The target is the sporulation protein YabP from Eubacteriales, or possibly one domain of it: MGFLEKLIRKKAPNGATAKRSRAMELHGQAIKYVTERVDENDNVVGRGGSISVRNGELLLFSSDKILLRADIASLDASYLLSGDGVVLTAPNLEEEGKERRYVAYFVYYRK

The starting design is a 69-residue minibinder: HSPAEIAGFKREVLKFVRNFREYIGETEEQLRQATSRKRRAALQSLIREDKTFLRGFWEAAQEIYAAMQ

A model of the two together, with the target as the first chain:
Amino acid sequence: MGFLEKLIRKKAPNGATAKRSRAMELHGQAIKYVTERVDENDNVVGRGGSISVRNGELLLFSSDKILLRADIASLDASYLLSGDGVVLTAPNLEEEGKERRYVAYFVYYRK
Amino acid sequence: HSPAEIAGFKREVLKFVRNFREYIGETEEQLRQATSRKRRAALQSLIREDKTFLRGFWEAAQEIYAAMQ
């Protein structure tokens, strides 16, 4: 966990601001690829792209499309233990709220 | 801490603060457009909490930066 992440958690440990600050950690993050676990397999569902945050929503762009559009209030974003990616779990507004759980891997890993 | 690590921390803090202030600005715009009393009160509370967080975050980041010198 990096210095920035630790500081954000100290100042916003829970609540709406915690969700907003966590999403803002991800804003502008370049993405290498995105996977989705189906049964026991991790399938690559997107390559390249980025995460952006605007108007209370997190957008995961990958493979030239909006793979996930999530209301931040309904989003769970949990870094991988390795720190090289994030698990995004949310109702996907691009799919009428279908629950999606994606793992987005970062282009640049920071420790 | 190396000079590169110190510079990286400072850069990350400034980027986060800039982006979060822009995000608060978007919420302030939503407040200007909102007509429901309940929605307006909720947005006002959120903006206040976000600003309080950002002030505390900035102050603590300066303390960490000073300790890295």

Both of the binder's helices meet a largely helical site on the target. At one end lie the target's hydrophobic F3, L4, L7 and I8, followed by K11 and A12. Then come T17, R20, S21 and M24, and nearby a strand and loop carrying V53, R54, N55 and G56. Every structure and binding outcome described here comes from computation, not from measurement.

The binder's F57, in helix 2, rests against the target's L4, L7 and I8. Does F57->L help or hurt? It helps, according to the prediction, and becomes the running best. The leucine keeps L7 and I8, while the binder's F16 takes over contact with L4. The binder's F53 trades the target's A12 for P13, and its I64 loses L7. A smaller hydrophobic side chain may let the helices settle together more comfortably.

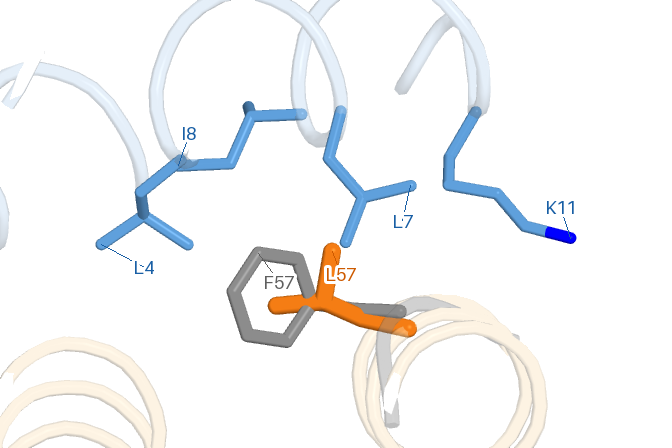
F57->L beside the target's L4, L7, I8 and K11, with the old side chain in gray, the new one in orange and target residues in blue. In every panel, a dashed line is a polar contact in that particular model; only those that persist from model to model count as bonds in the text.

One turn along helix 2, the binder's A61 only grazes the target's L7. What happens to binding in the A61->P variant? It likely goes down sharply, and the complex can no longer be modelled reliably. Proline lacks the backbone hydrogen that a helix needs for hydrogen bonding, so it probably distorts this stretch of the binder.

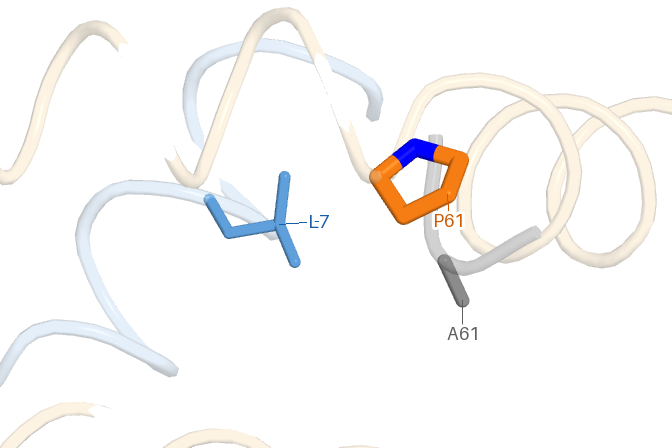
A61->P beside the target's L7.

The binder's F53, also in helix 2, reaches the target's I8, K11, P13, T17 and S21. Is F53->I bad news for binding? Yes, the prediction is very bad news, with no trustworthy placement of the binder. Isoleucine is hydrophobic too, but it is shorter and branches near the backbone, so it probably cannot fill the space occupied by a broad, flat ring.

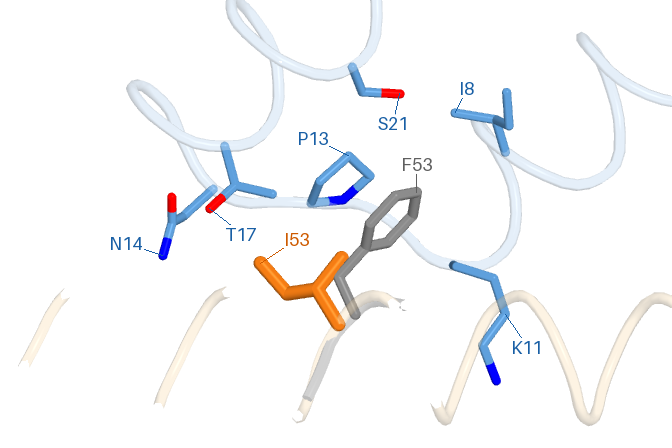
F53->I, overlaid on the earlier pose, with the target's I8, K11, P13, T17 and S21.

In helix 1, the binder's Y23 lies against the target's R20, M24, V53 and G56, and hydrogen-bonds to R20. Does Y23->R strengthen or weaken the complex? It is predicted to weaken it greatly, leaving the binder's position uncertain. The likely trouble is that arginine gives up the ring's fit in a partly hydrophobic spot, and it also brings a positive charge near R20.

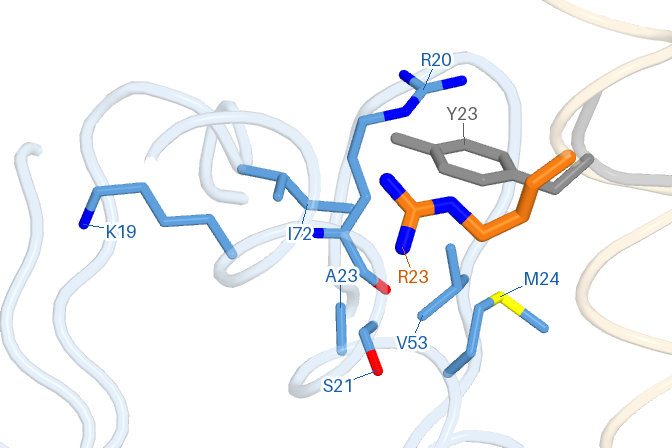
Y23->R, overlaid on the earlier pose, with the target's R20, M24, V53 and I72.

The binder's E49, in helix 2, brushes the target's N14 and T17. Does E49->H help or hurt? It hurts in the prediction, so the running best stands. Histidine makes only glancing contact with P13, N14 and T17, and the binder's F53 regains the target's A12. These contacts do not explain the decline, though losing a negative charge in the neighborhood of the target's R20 may matter.

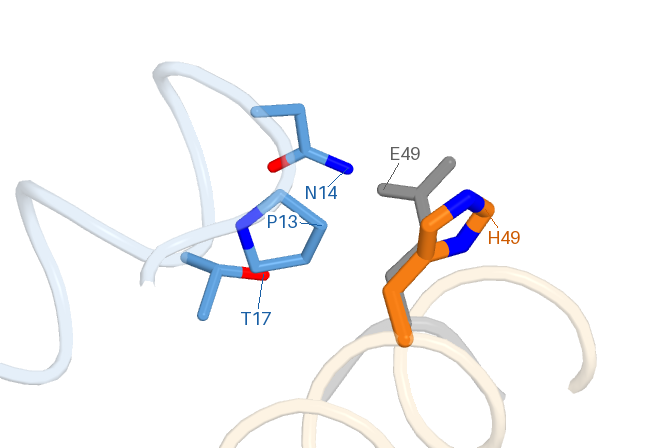
E49->H beside the target's P13, N14 and T17.

Back at the binder's Y23, with its hydrogen bond to the target's R20 and its ring against M24, V53 and G56, what happens to binding in the Y23->E variant? It likely falls a long way, and no dependable complex emerges. Glutamate could in principle pair with R20. Since both charges fare badly here, the missing ring is a better explanation than the sign of the charge.

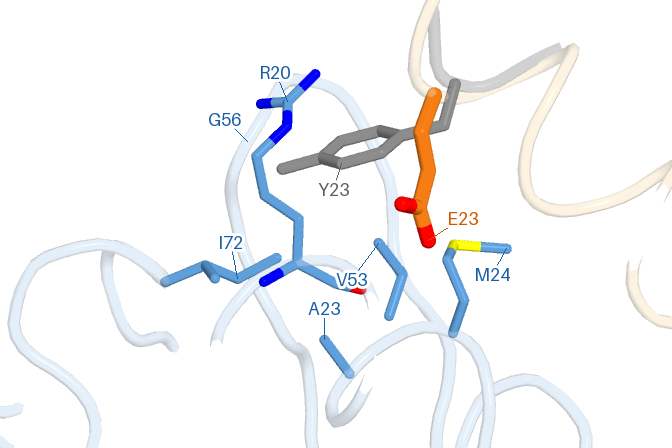
Y23->E, overlaid on the earlier pose, with the target's R20, M24, V53 and G56.

Two small residues in the binder's helix 2 just reach the target: G56 near K11, and A60 near L7. Is G56->V/A60->W bad news for binding? Yes, it is predicted to be far worse, with no convincing bound arrangement. The added bulk may hold the helices apart, but this trial cannot say whether one substitution or both are responsible.

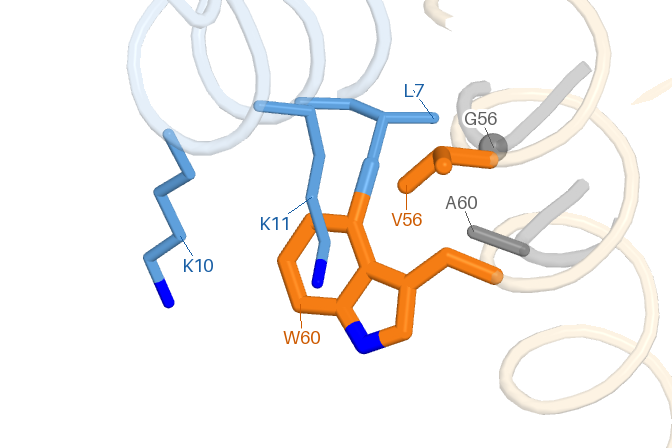
G56->V/A60->W beside the target's L7, K10 and K11.

The binder's F16, in helix 1, touches the target's L4, I8, S21 and M24, while its L46, in helix 2, leans on the target's R20. Does F16->I/L46->M strengthen or weaken the complex? It weakens it severely in the prediction, which no longer settles on a way of binding. Losing the widely connected ring at 16 is a plausible cause, though its effect cannot be separated from that of the methionine.

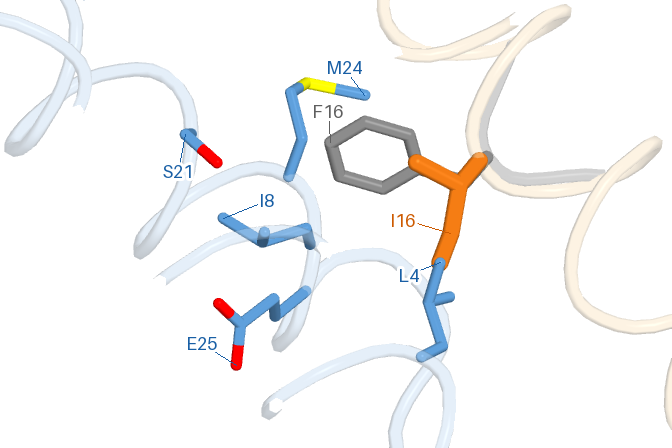
F16->I, overlaid on the earlier pose, with the target's L4, I8, S21, M24 and E25.

The next trial returns to the binder's F53, whose ring spans the target's I8, K11, P13, T17 and S21. Does F53->L help or hurt? It is predicted to hurt badly, and the binder cannot be placed with any certainty. Leucine suits helices better than isoleucine does, yet fares poorly too. That points to the size and flatness of phenylalanine as what this pocket needs.

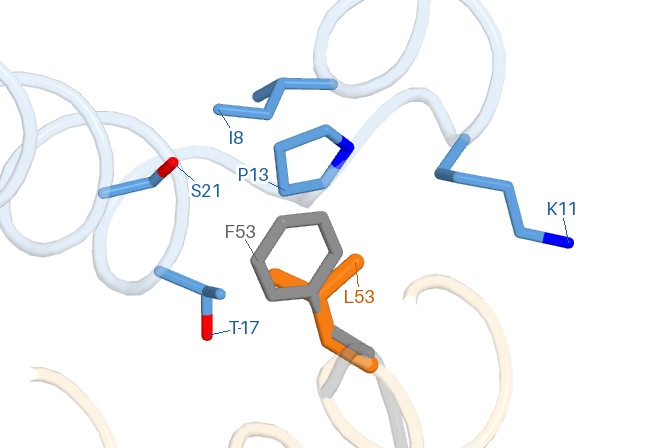
F53->L, overlaid on the earlier pose, with the target's I8, K11, P13, T17 and S21.

The binder's E12, in helix 1, hydrogen-bonds to the backbone of the target's M1. What happens to binding in the E12->V variant? It likely goes down. Valine touches the target's L4 but cannot make that hydrogen bond. Elsewhere, the binder's F53 picks up the target's A12, and its L46 comes away from R20. This edge of the interface may prefer a polar residue, and valine is also a mediocre helix former.

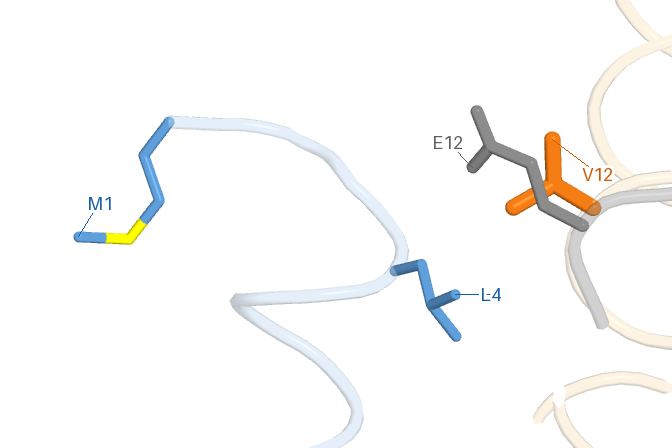
E12->V beside the target's M1 and L4.

Another trial visits the binder's Y23, still seated among the target's R20, M24, V53 and G56. Is Y23->D bad news for binding? Yes, the computed result is much worse, again without a credible bound structure. Aspartate is even shorter than glutamate and presumably leaves the surface under the ring uncovered.

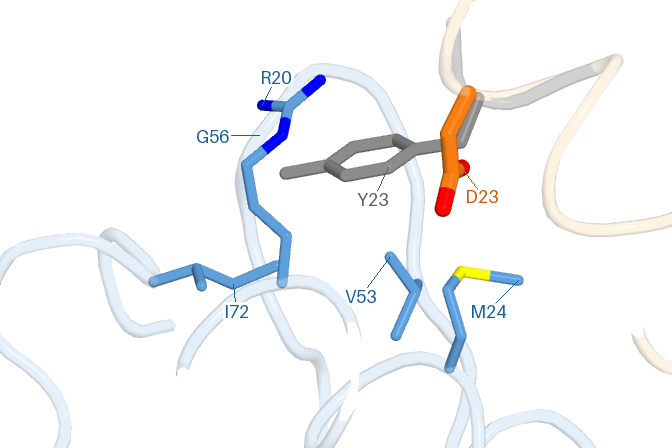
Y23->D, overlaid on the earlier pose, with the target's R20, M24, V53 and G56.

The binder's E12 bonds to the backbone of the target's M1, and its L46 rests on the target's R20. Does E12->D/L46->D strengthen or weaken the complex? It is predicted to strengthen it greatly, and both substitutions join F57->L in the running best. D46 stays against R20 and adds a salt bridge, while D12 loses the M1 bond and only skims the target's L4. The binder's Y23 and T27 give up their hydrogen bonds to R20, and its I64 regains L7.

The salt bridge is the tempting explanation, since it gives the arginine another acidic partner alongside the binder's D50. But neither substitution is tested alone, so the credit belongs to the pair.

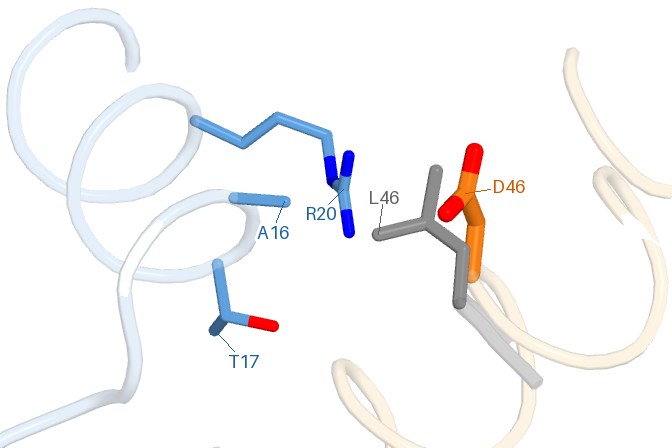
L46->D beside the target's A16, T17 and R20.

The binder's Q62, in helix 2, has no lasting contact with the target. Does Q62->V help or hurt? Neither, as far as the prediction can tell, and it is not kept. Valine makes no steady contact either, which probably explains the indifference. The binder's M68 does reach the target's F3, without a clear benefit.

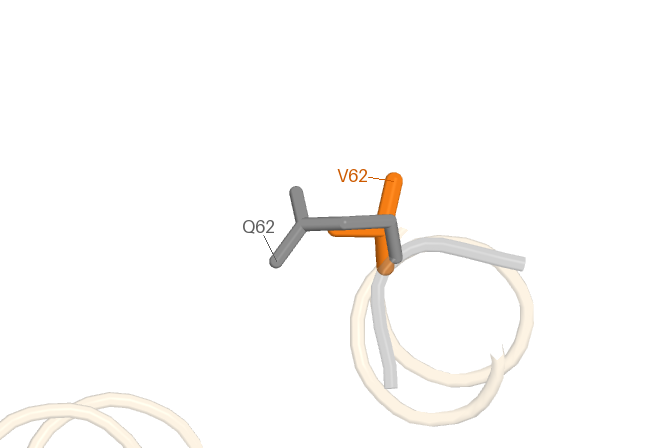
Q62->V, with no target residue close enough to be drawn.

In the running best, the binder's Y23 still covers the target's R20, M24, V53 and G56, now without the hydrogen bond. What happens to binding in the Y23->W variant? It likely drops steeply. Tryptophan keeps those neighbors and adds the target's I72, and the binder's N19 gains M24, but its E26 loses contact with the target's R54. The larger ring may nudge helix 1 out of place, though the contacts hardly account for so large a fall. Being aromatic is apparently not enough here.

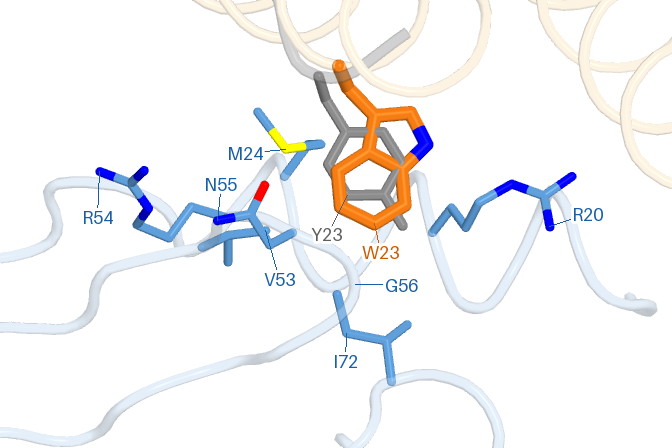
Y23->W among the target's R20, M24, V53, R54, G56 and I72.

Near the end of helix 2, the binder's I64 sits against the target's L7. Is I64->Q bad news for binding? No, the prediction says it is good news, and Q64 enters the running best. Glutamine lies against the target's F3 instead. The binder's L57 now reaches L4, and its E49 forms a hydrogen bond to T17 and a salt bridge to R20, while its F20 loses S21. Changes so far from the substitution suggest that helix 2 shifts slightly into a better fit.

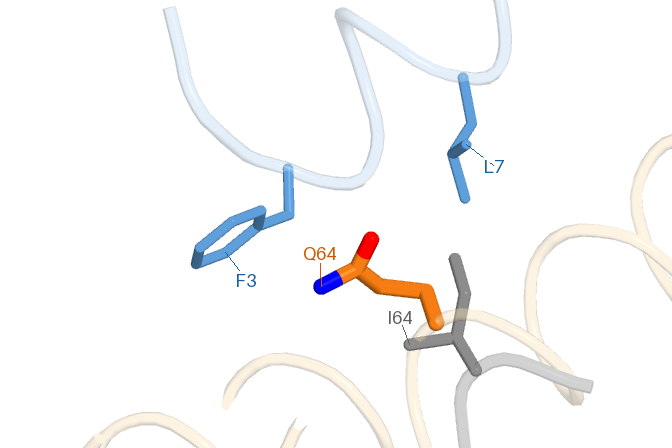
I64->Q beside the target's F3 and L7.

The binder's F16 now touches the target's L4, I8, S21, M24 and E25. Does F16->K strengthen or weaken the complex? It weakens it considerably in the prediction. Lysine holds on to L4 and I8 only, and forms no salt bridge with E25. The binder's N19 gains M24, but its F9 loses L7 and its L57 loses L4. A slender, charged chain probably cannot replace a ring that bridges separate parts of the site, which would also fit the earlier result with isoleucine.

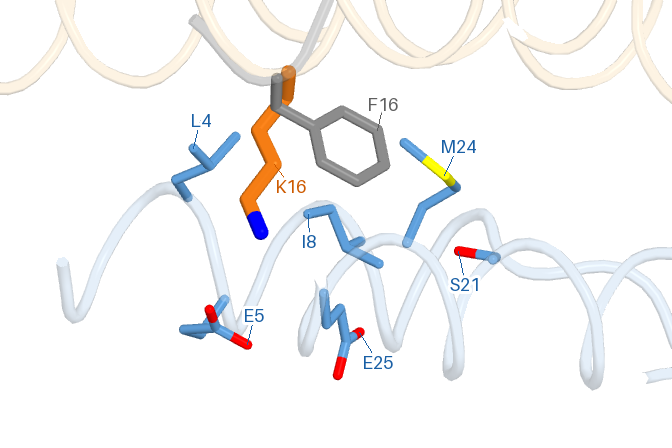
F16->K among the target's L4, I8, S21, M24 and E25.

The binder's Q62 remains clear of the target now that Q64 is in place nearby. Does Q62->V help or hurt on this background? Neither: predicted binding is about the same, and the running best stands. Valine again finds no steady partner, so this position seems to matter little to the interface.

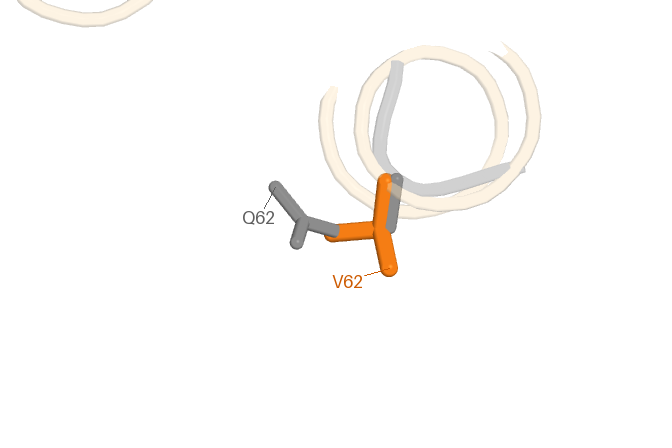
Q62->V, with no target residue near enough to show.

The best design overall carries E12->D/L46->D/F57->L/I64->Q. It is predicted to bind far better than the starting design, with a confidently modelled interface.

Its sequence is: HSPAEIAGFKRDVLKFVRNFREYIGETEEQLRQATSRKRRAALQSDIREDKTFLRGLWEAAQEQYAAMQ

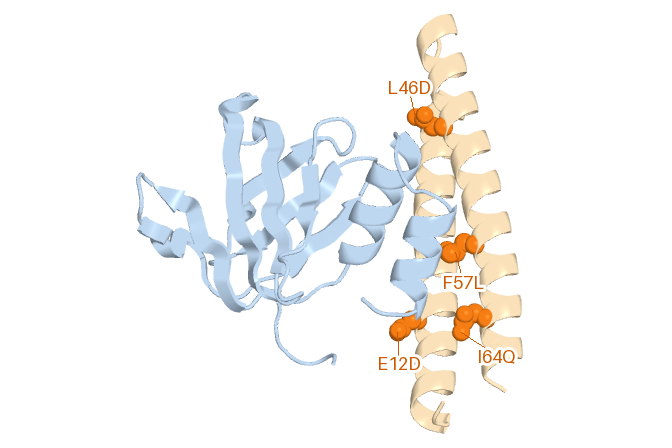
The whole final complex, with the target in pale blue, the binder in pale orange and the side chains that differ from the start as orange spheres.

The predictions favor a binder built around well-fitted aromatic rings. Phenylalanine at 16 links the target's L4 and I8 to S21 and M24, phenylalanine at 53 fills the space between I8, K11, T17 and S21, and tyrosine at 23 covers R20, M24, V53 and G56. They also favor acidic side chains around the target's R20, where the binder's D46, E49 and D50 all form salt bridges, with E49 and D50 also hydrogen-bonding to T17. The binder's E26 adds a salt bridge to the target's R54.

Along the target's F3, L4, L7 and I8, the predictions prefer leucine to phenylalanine at binder position 57 and glutamine to isoleucine at 64. They argue against smaller aliphatic residues at 53, charge or tryptophan at 23, lysine at 16, histidine at 49, valine at 12, proline at 61, and enlarging 56 and 60 together.